# Tuning a nanobody against a small heat shock protein

The starting design is a 125-residue nanobody modelled against a putative small heat shock protein from Euryarchaeota. Its CDR3 pairs backbone to backbone with target strands, while CDR1 and CDR2 rest mainly against neighbouring loops.

Target sequence: MAALRVAPYVCAYSDENEENLHIEIELPGVDKKDITFKMQETSFSIDAARGDVRYVGTYAIGCPVDPDRAKATFRNGLLAVDVPYIQPAAEEVKQIPIAE

Starting nanobody: EVQLVESGGGVVQPGGSLRLSCAASGFTSSPRQMYWYRQAAGIERELIAYILGNGITGYVDSVKGRFTISRDNSENTMYLQMNSLRAEDTGLYYCARGRRFIARGGRLEPIPDHWGQGTLVTVSS

Predicted structure:
Amino acid sequence: MAALRVAPYVCAYSDENEENLHIEIELPGVDKKDITFKMQETSFSIDAARGDVRYVGTYAIGCPVDPDRAKATFRNGLLAVDVPYIQPAAEEVKQIPIAE
Amino acid sequence: EVQLVESGGGVVQPGGSLRLSCAASGFTSSPRQMYWYRQAAGIERELIAYILGNGITGYVDSVKGRFTISRDNSENTMYLQMNSLRAEDTGLYYCARGRRFIARGGRLEPIPDHWGQGTLVTVSS
């Protein structure tokens, strides 16, 4: 029998300083080894199976993040991901000397 | 308490322009994650643009290329420059802020914790 595909409950928030995005994904009854979590700068996906249920989803992120610095933990059926936002590259304004 | 006050709404002809302002005030640091929503008669309020603390902006397809969100951090004011206005842009425009999101429709959607009162934009010949 094919596994029932279900979208997990997902919520997120920016931390108090708005430097990091904290994402929470509810995966009740899933073993950590059966979780595949993938992240890009503007999206993430989850694929996690247990028995005849498979939690799947792909989600856009409005503010780009740095996946290379993402940290994920899993406990009591909750996958928690903390990831820094990418600051926009800012070019410094240069004052051009005026020759004599 | 944090207060958001929109201004700049009015009546404009199709093809015209308006600039909306959202002044933020209150007892805490500046709101950094802010949004513009609009609500046409008989329709749910919809997100149309956002600006994040790092200055990144985003828009829904129906306003891309016509609307520009910006922010003046020194004045705690967010703006929405609306160009090439169409009749379907008519509605109440709200600014909002918040740090929380929920996954819905294939994206993290904001859940604002504070809203302004709205400013009316009417696009009519």

All structures and binding effects described here come from computational prediction, not laboratory measurement. Residues are numbered sequentially along each chain, without an antibody scheme. Each mutant is compared with the parent sequence, meaning the best design so far.

## Q33I

The binder's Gln33, in CDR1, hydrogen-bonds to target Ser14 and touches Glu18. Would you expect Q33I to help this binder engage the target?

No, predicted engagement seems unaffected, and the parent sequence stays. Ile33 loses the Ser14 bond but still touches Glu18 and bonds to it through its backbone, which may compensate.

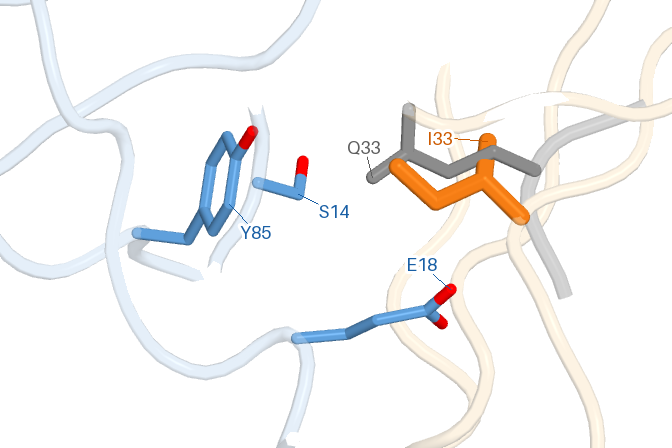
Q33I, with the old side chain gray, the new one orange, and target Ser14, Glu18 and Tyr85 blue. Dashes in these pictures mark polar contacts in a single prediction; only those that persist from model to model count as bonds in the text.

## N54D

In CDR2, Asn54 hydrogen-bonds to the backbone of target Ile86 and leans on Pro88. Does N54D weaken or strengthen the association?

It does neither in the model, so asparagine remains. Asp54 has no lasting target contact, and the contacts do not explain why that costs nothing.

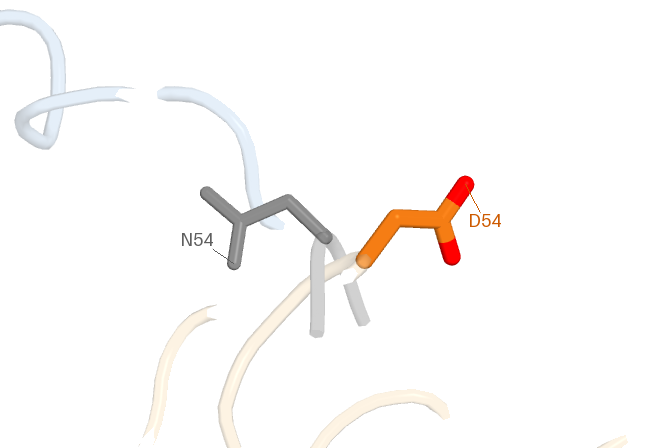
N54D, with the old binder laid onto the new pose and no target residue near enough to draw.

## R99T

CDR3's Arg99 pairs its backbone with target Ser14, bonds additionally to the Ser14 and Asp15 backbones, and touches Glu18. Imagine changing only R99T: how would affinity compare?

Predicted affinity is roughly unchanged, and the mutation is not kept. Thr99 loses the additional bonds but preserves the backbone pairing, suggesting that the long side chain is dispensable.

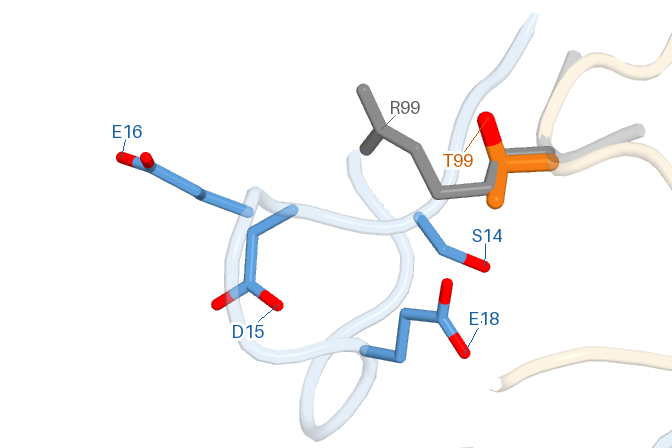
R99T beside target Ser14, Asp15, Glu16 and Glu18.

## G106A and L108Y

CDR3's Gly106 and Leu108 both pair with the backbone of target Ala60, and Leu108 nestles against Ala12 and Phe44. Is complex formation favoured or disfavoured by G106A with L108Y?

It is strongly disfavoured in the prediction, and both are dropped. Neither new residue holds on to the target, and the pose shifts. Tyrosine may be too bulky for leucine's site, though the pair leaves individual blame uncertain.

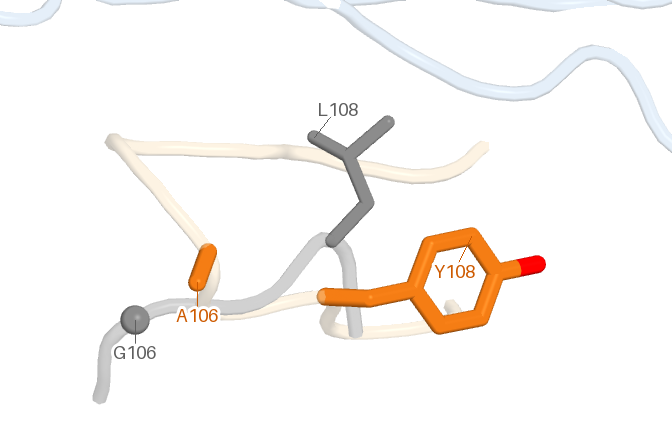
L108Y and G106A, with the old binder laid onto the new pose and no target residue near enough to draw.

## Q33N

Q33N shortens the binder's glutamine that contacts target Ser14 and Glu18. Is it something you would regret ordering?

Not really: predicted binding is unchanged, and the parent sequence stands. Asn33 still bonds to Ser14 and touches Glu18, so the shorter amide seems to do the same job.

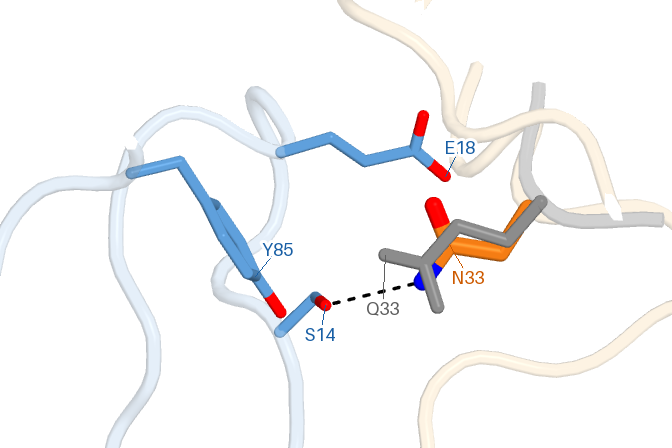
Q33N beside target Ser14, Glu18 and Tyr85.

## P31I

Pro31 in CDR1 makes no consistent target contact. Would you expect P31I to help engagement?

Yes, it is predicted to help, and it enters the parent sequence. Ile31 only grazes target Glu18. Elsewhere, binder Thr57 gains a backbone bond to target Gln87, while some CDR3 contacts disappear. Removing proline's backbone constraint may let the binder resettle, but the contacts offer no clear explanation.

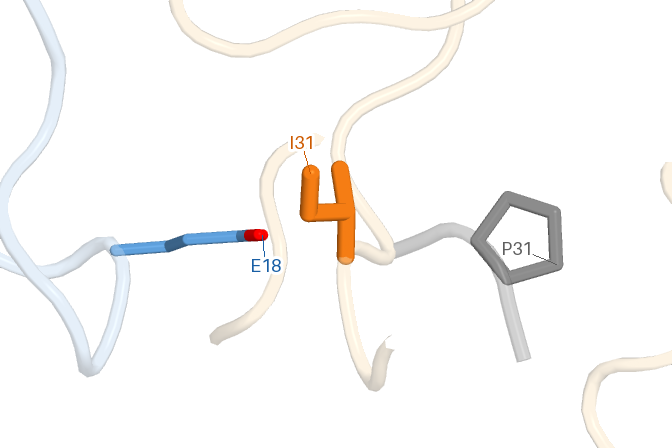
P31I near target Glu18, with the old binder laid onto the new pose.

## L52H

In this parent sequence, CDR2's Leu52 lies against target Tyr85. Does L52H weaken or strengthen the association?

It strengthens the modelled association and is carried forward. His52 touches Glu18 and Cys63 as well as Tyr85, and binder Tyr50 and Asn54 regain bonds to the target backbone. A compact polar ring plausibly suits a site with both acidic and nonpolar neighbours.

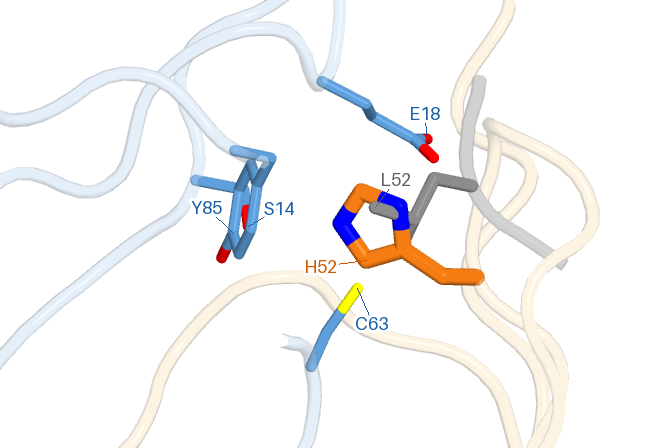
L52H among target Ser14, Glu18, Cys63 and Tyr85.

## I56Y and R99G

CDR2's Ile56 touches target Cys63, while binder Arg99 bonds to and rests against target Ser14. Imagine a version differing only by I56Y and R99G: how would its affinity compare?

Predicted affinity is higher, and both join the parent sequence. Tyr56 covers Cys63 and Pro64, and Gly99 keeps the backbone pairing. Binder Arg32 now bonds to the target's Ser14 and Asp15 backbones, perhaps using space that Arg99 vacates. Either mutation, or both, could supply the gain.

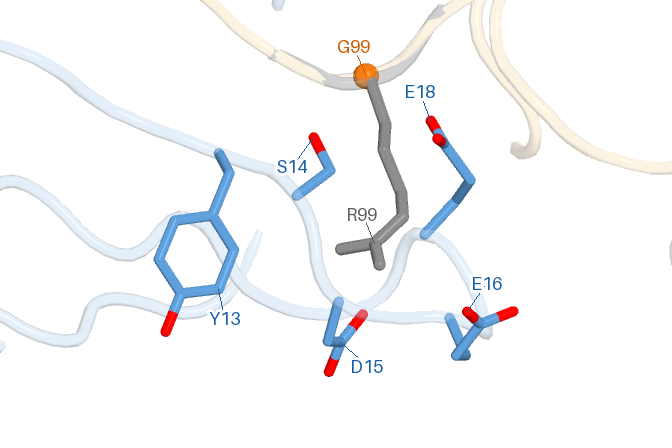
R99G beside target Tyr13, Ser14, Asp15, Glu16 and Glu18.

## H52Y

Binder His52 now hydrogen-bonds to target Glu18 while touching Cys63 and Tyr85. Is complex formation favoured or disfavoured by H52Y?

The model disfavours it, so histidine stays. Tyr52 contacts Gly62, Cys63 and Tyr85 but loses Glu18. Leucine also lacks that contact, suggesting that reaching the glutamate is histidine's advantage.

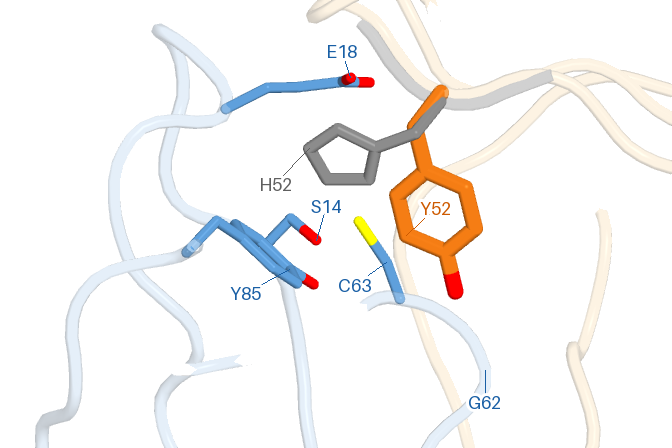
H52Y among target Ser14, Glu18, Gly62, Cys63 and Tyr85.

## N54R

N54R puts a long, charged side chain where the binder's asparagine meets target Ile86 and Pro88. Would you regret ordering it?

Probably: predicted binding worsens, and it is discarded. Arg54 gives up both contacts and merely brushes Glu18. That loss may matter more in this parent sequence than in the starting design, which tolerates it with aspartate.

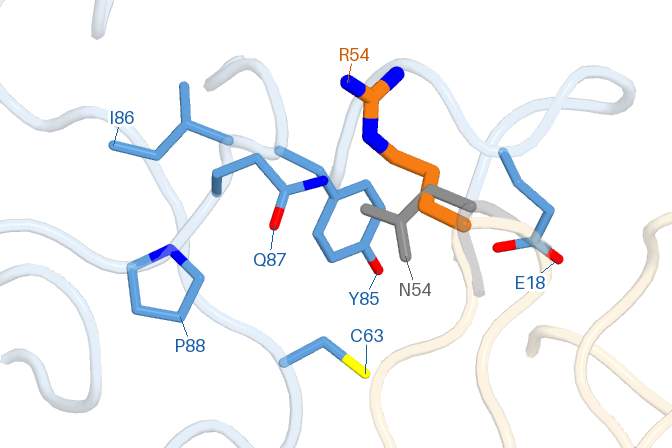
N54R with target Glu18, Cys63 and Tyr85 through Pro88.

## R107N

Arg107 in CDR3 rests against target Ala60. Would you expect R107N to help engagement?

No, computed engagement seems unaffected, and arginine is retained. Asn107 only skims Tyr59 and Ala60, so neither length nor positive charge appears important here.

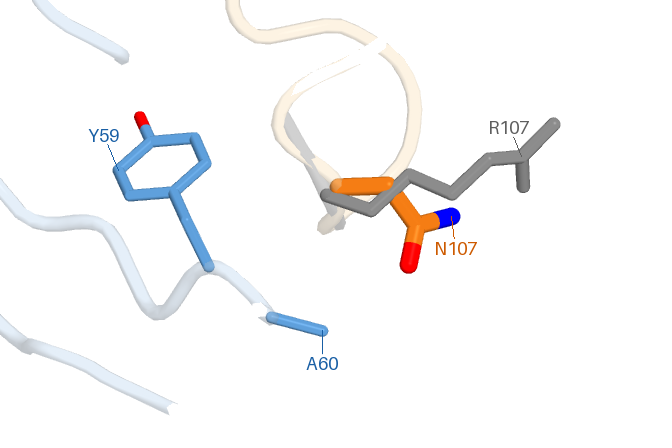
R107N beside target Tyr59 and Ala60.

## G106D

Binder Gly106 holds target Ala60 through a backbone hydrogen bond. Does G106D weaken or strengthen the association?

Neither, according to the prediction, and the parent sequence is unchanged. Asp106 makes the same bond, which apparently does not require glycine.

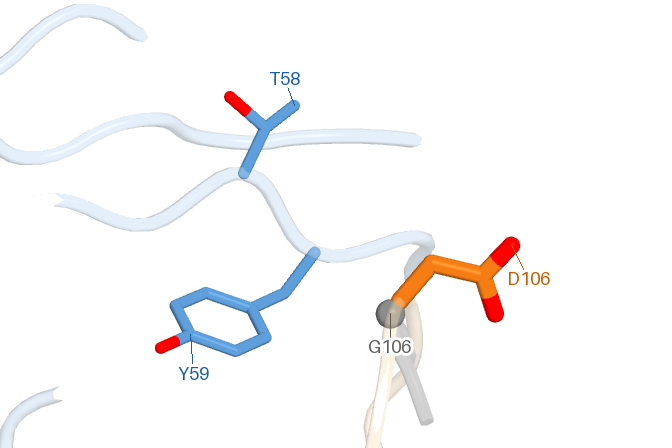
G106D near target Thr58 and Tyr59.

## H52F and G53L

In CDR2, His52 bonds to target Glu18 and touches Cys63 and Tyr85, while Gly53 bonds to Glu18 through its backbone. Imagine making H52F and G53L together: how would affinity compare?

Expected affinity is lower, and neither is kept. Leu53 retains the backbone bond, but Phe52 loses Glu18, and binder Arg32 loses its salt bridge to it. Poorer polar support for the glutamate is a plausible cause, although the mutations' effects cannot be separated.

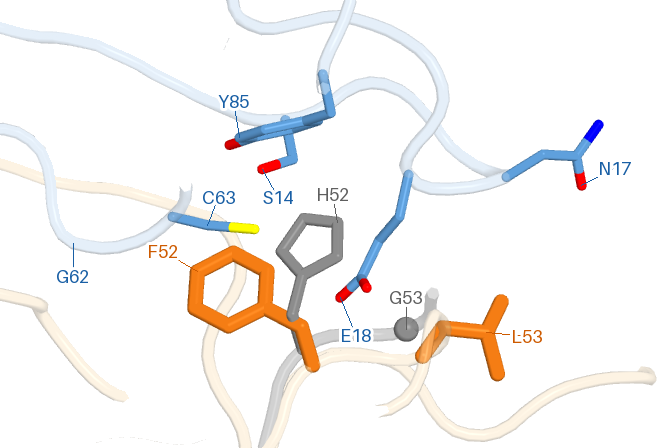
H52F and G53L among target Ser14, Asn17, Glu18, Gly62, Cys63 and Tyr85.

## G106Q

G106Q adds a long, neutral side chain to the binder's glycine that pairs with target Ala60. Is complex formation favoured or disfavoured?

Modelled formation is unaffected, so glycine stays. Gln106 preserves the pairing, as aspartate does. This tolerance points toward L108Y as the likelier culprit in the earlier double mutant.

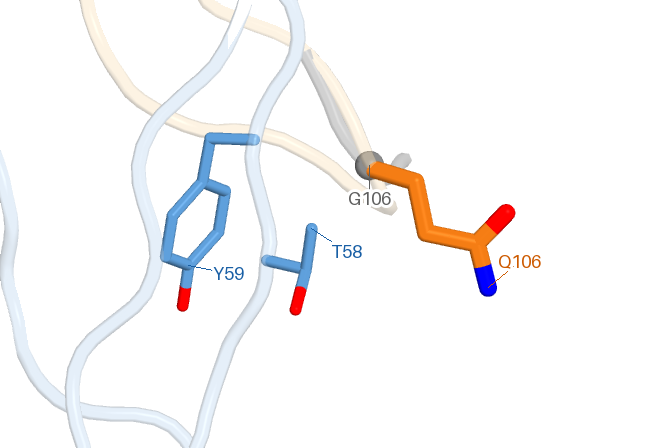
G106Q near target Thr58 and Tyr59.

## Y56M and A103W

Binder Tyr56 covers target Cys63 and Pro64. CDR3's Ala103 pairs with the backbone of target Val10 and sits against Val10 and Tyr59. Would you regret ordering Y56M with A103W?

Very probably: predicted binding is far worse, and both are rejected. Met56 keeps tyrosine's partners. Trp103 spreads over Val10, Cys11, Ala12, Phe44 and Tyr59, yet its backbone pairing with Val10 disappears, as does binder Gly99's with target Ser14. The large ring may pry the strands apart, though methionine could share the blame.

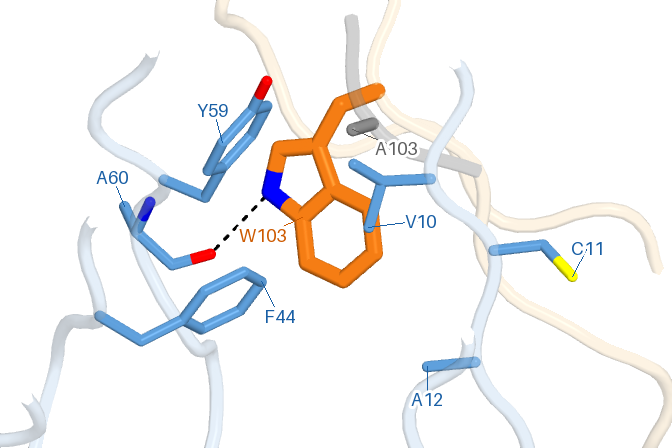
A103W among target Val10, Cys11, Ala12, Phe44, Tyr59 and Ala60.

## N54G

N54G removes the binder side chain that reaches target Ile86 and Pro88. Would you expect it to help engagement?

No, it is predicted to hinder it, and asparagine remains. Gly54 makes no persistent contact. As with arginine, losing this attachment seems costly in the current parent sequence, though the neutral aspartate result argues against a general rule.

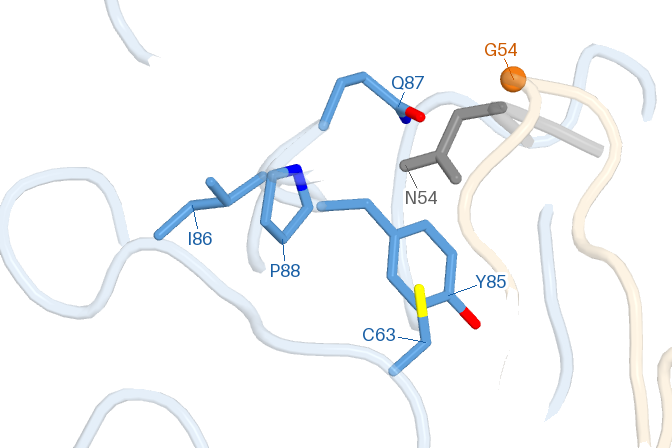
N54G with target Cys63 and Tyr85 through Pro88.

## Y50R and G99Y

CDR2's Tyr50 touches target Gly62 and bonds to its backbone, while binder Gly99 pairs with target Ser14. Do Y50R and G99Y together weaken or strengthen the association?

They do neither in the model, and the parent sequence stands. Arg50 still touches Gly62 without the bond, and Tyr99 keeps the pairing. Both positions seem tolerant, although opposing effects could cancel.

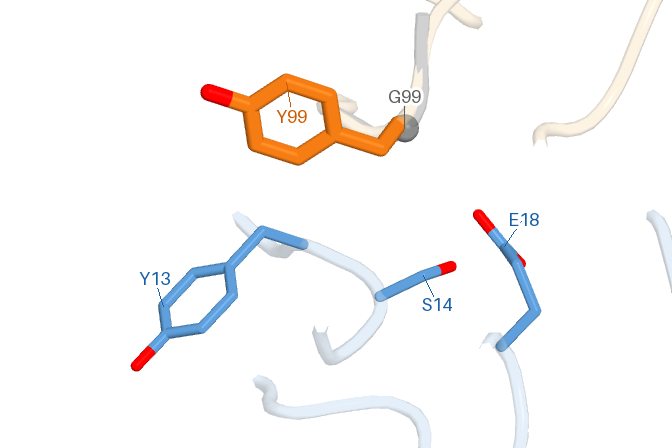
G99Y beside target Tyr13, Ser14 and Glu18.

## What this target wants from a binder

The best design carries P31I, L52H, I56Y and R99G. It is predicted to bind far better than the start, with a confidently modelled interface.

Final nanobody: EVQLVESGGGVVQPGGSLRLSCAASGFTSSIRQMYWYRQAAGIERELIAYIHGNGYTGYVDSVKGRFTISRDNSENTMYLQMNSLRAEDTGLYYCARGGRFIARGGRLEPIPDHWGQGTLVTVSS

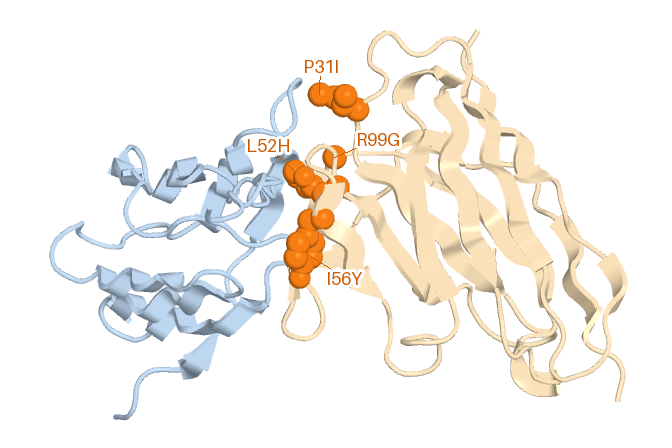
The final complex, with the target pale blue, the binder pale orange and side chains that differ from the start as orange spheres.

The predictions favour a CDR3 that pairs with the target's backbone: binder Gly99 with Ser14, Phe101 with Ala12, Ala103 with Val10, and Gly106 and Leu108 with Ala60. Side chains can vary at binder positions 99, 106 and 107, whereas a small residue at 103 and leucine at 108 look safest.

Around target Glu18, they favour polar partners, with binder Arg32 providing a salt bridge and His52 a hydrogen bond. They also prefer isoleucine to proline at binder position 31, and asparagine at 54 to reach target Ile86 and Pro88. Binder Tyr56 against target Cys63 and Pro64 is favoured, at least alongside Gly99.

The predictions argue against larger aromatic rings at 52, against arginine or glycine at 54 and, on the evidence of double mutants only, against bulky aromatics at 103 or 108. Extra side-chain contact seems a poor trade for lost backbone pairing.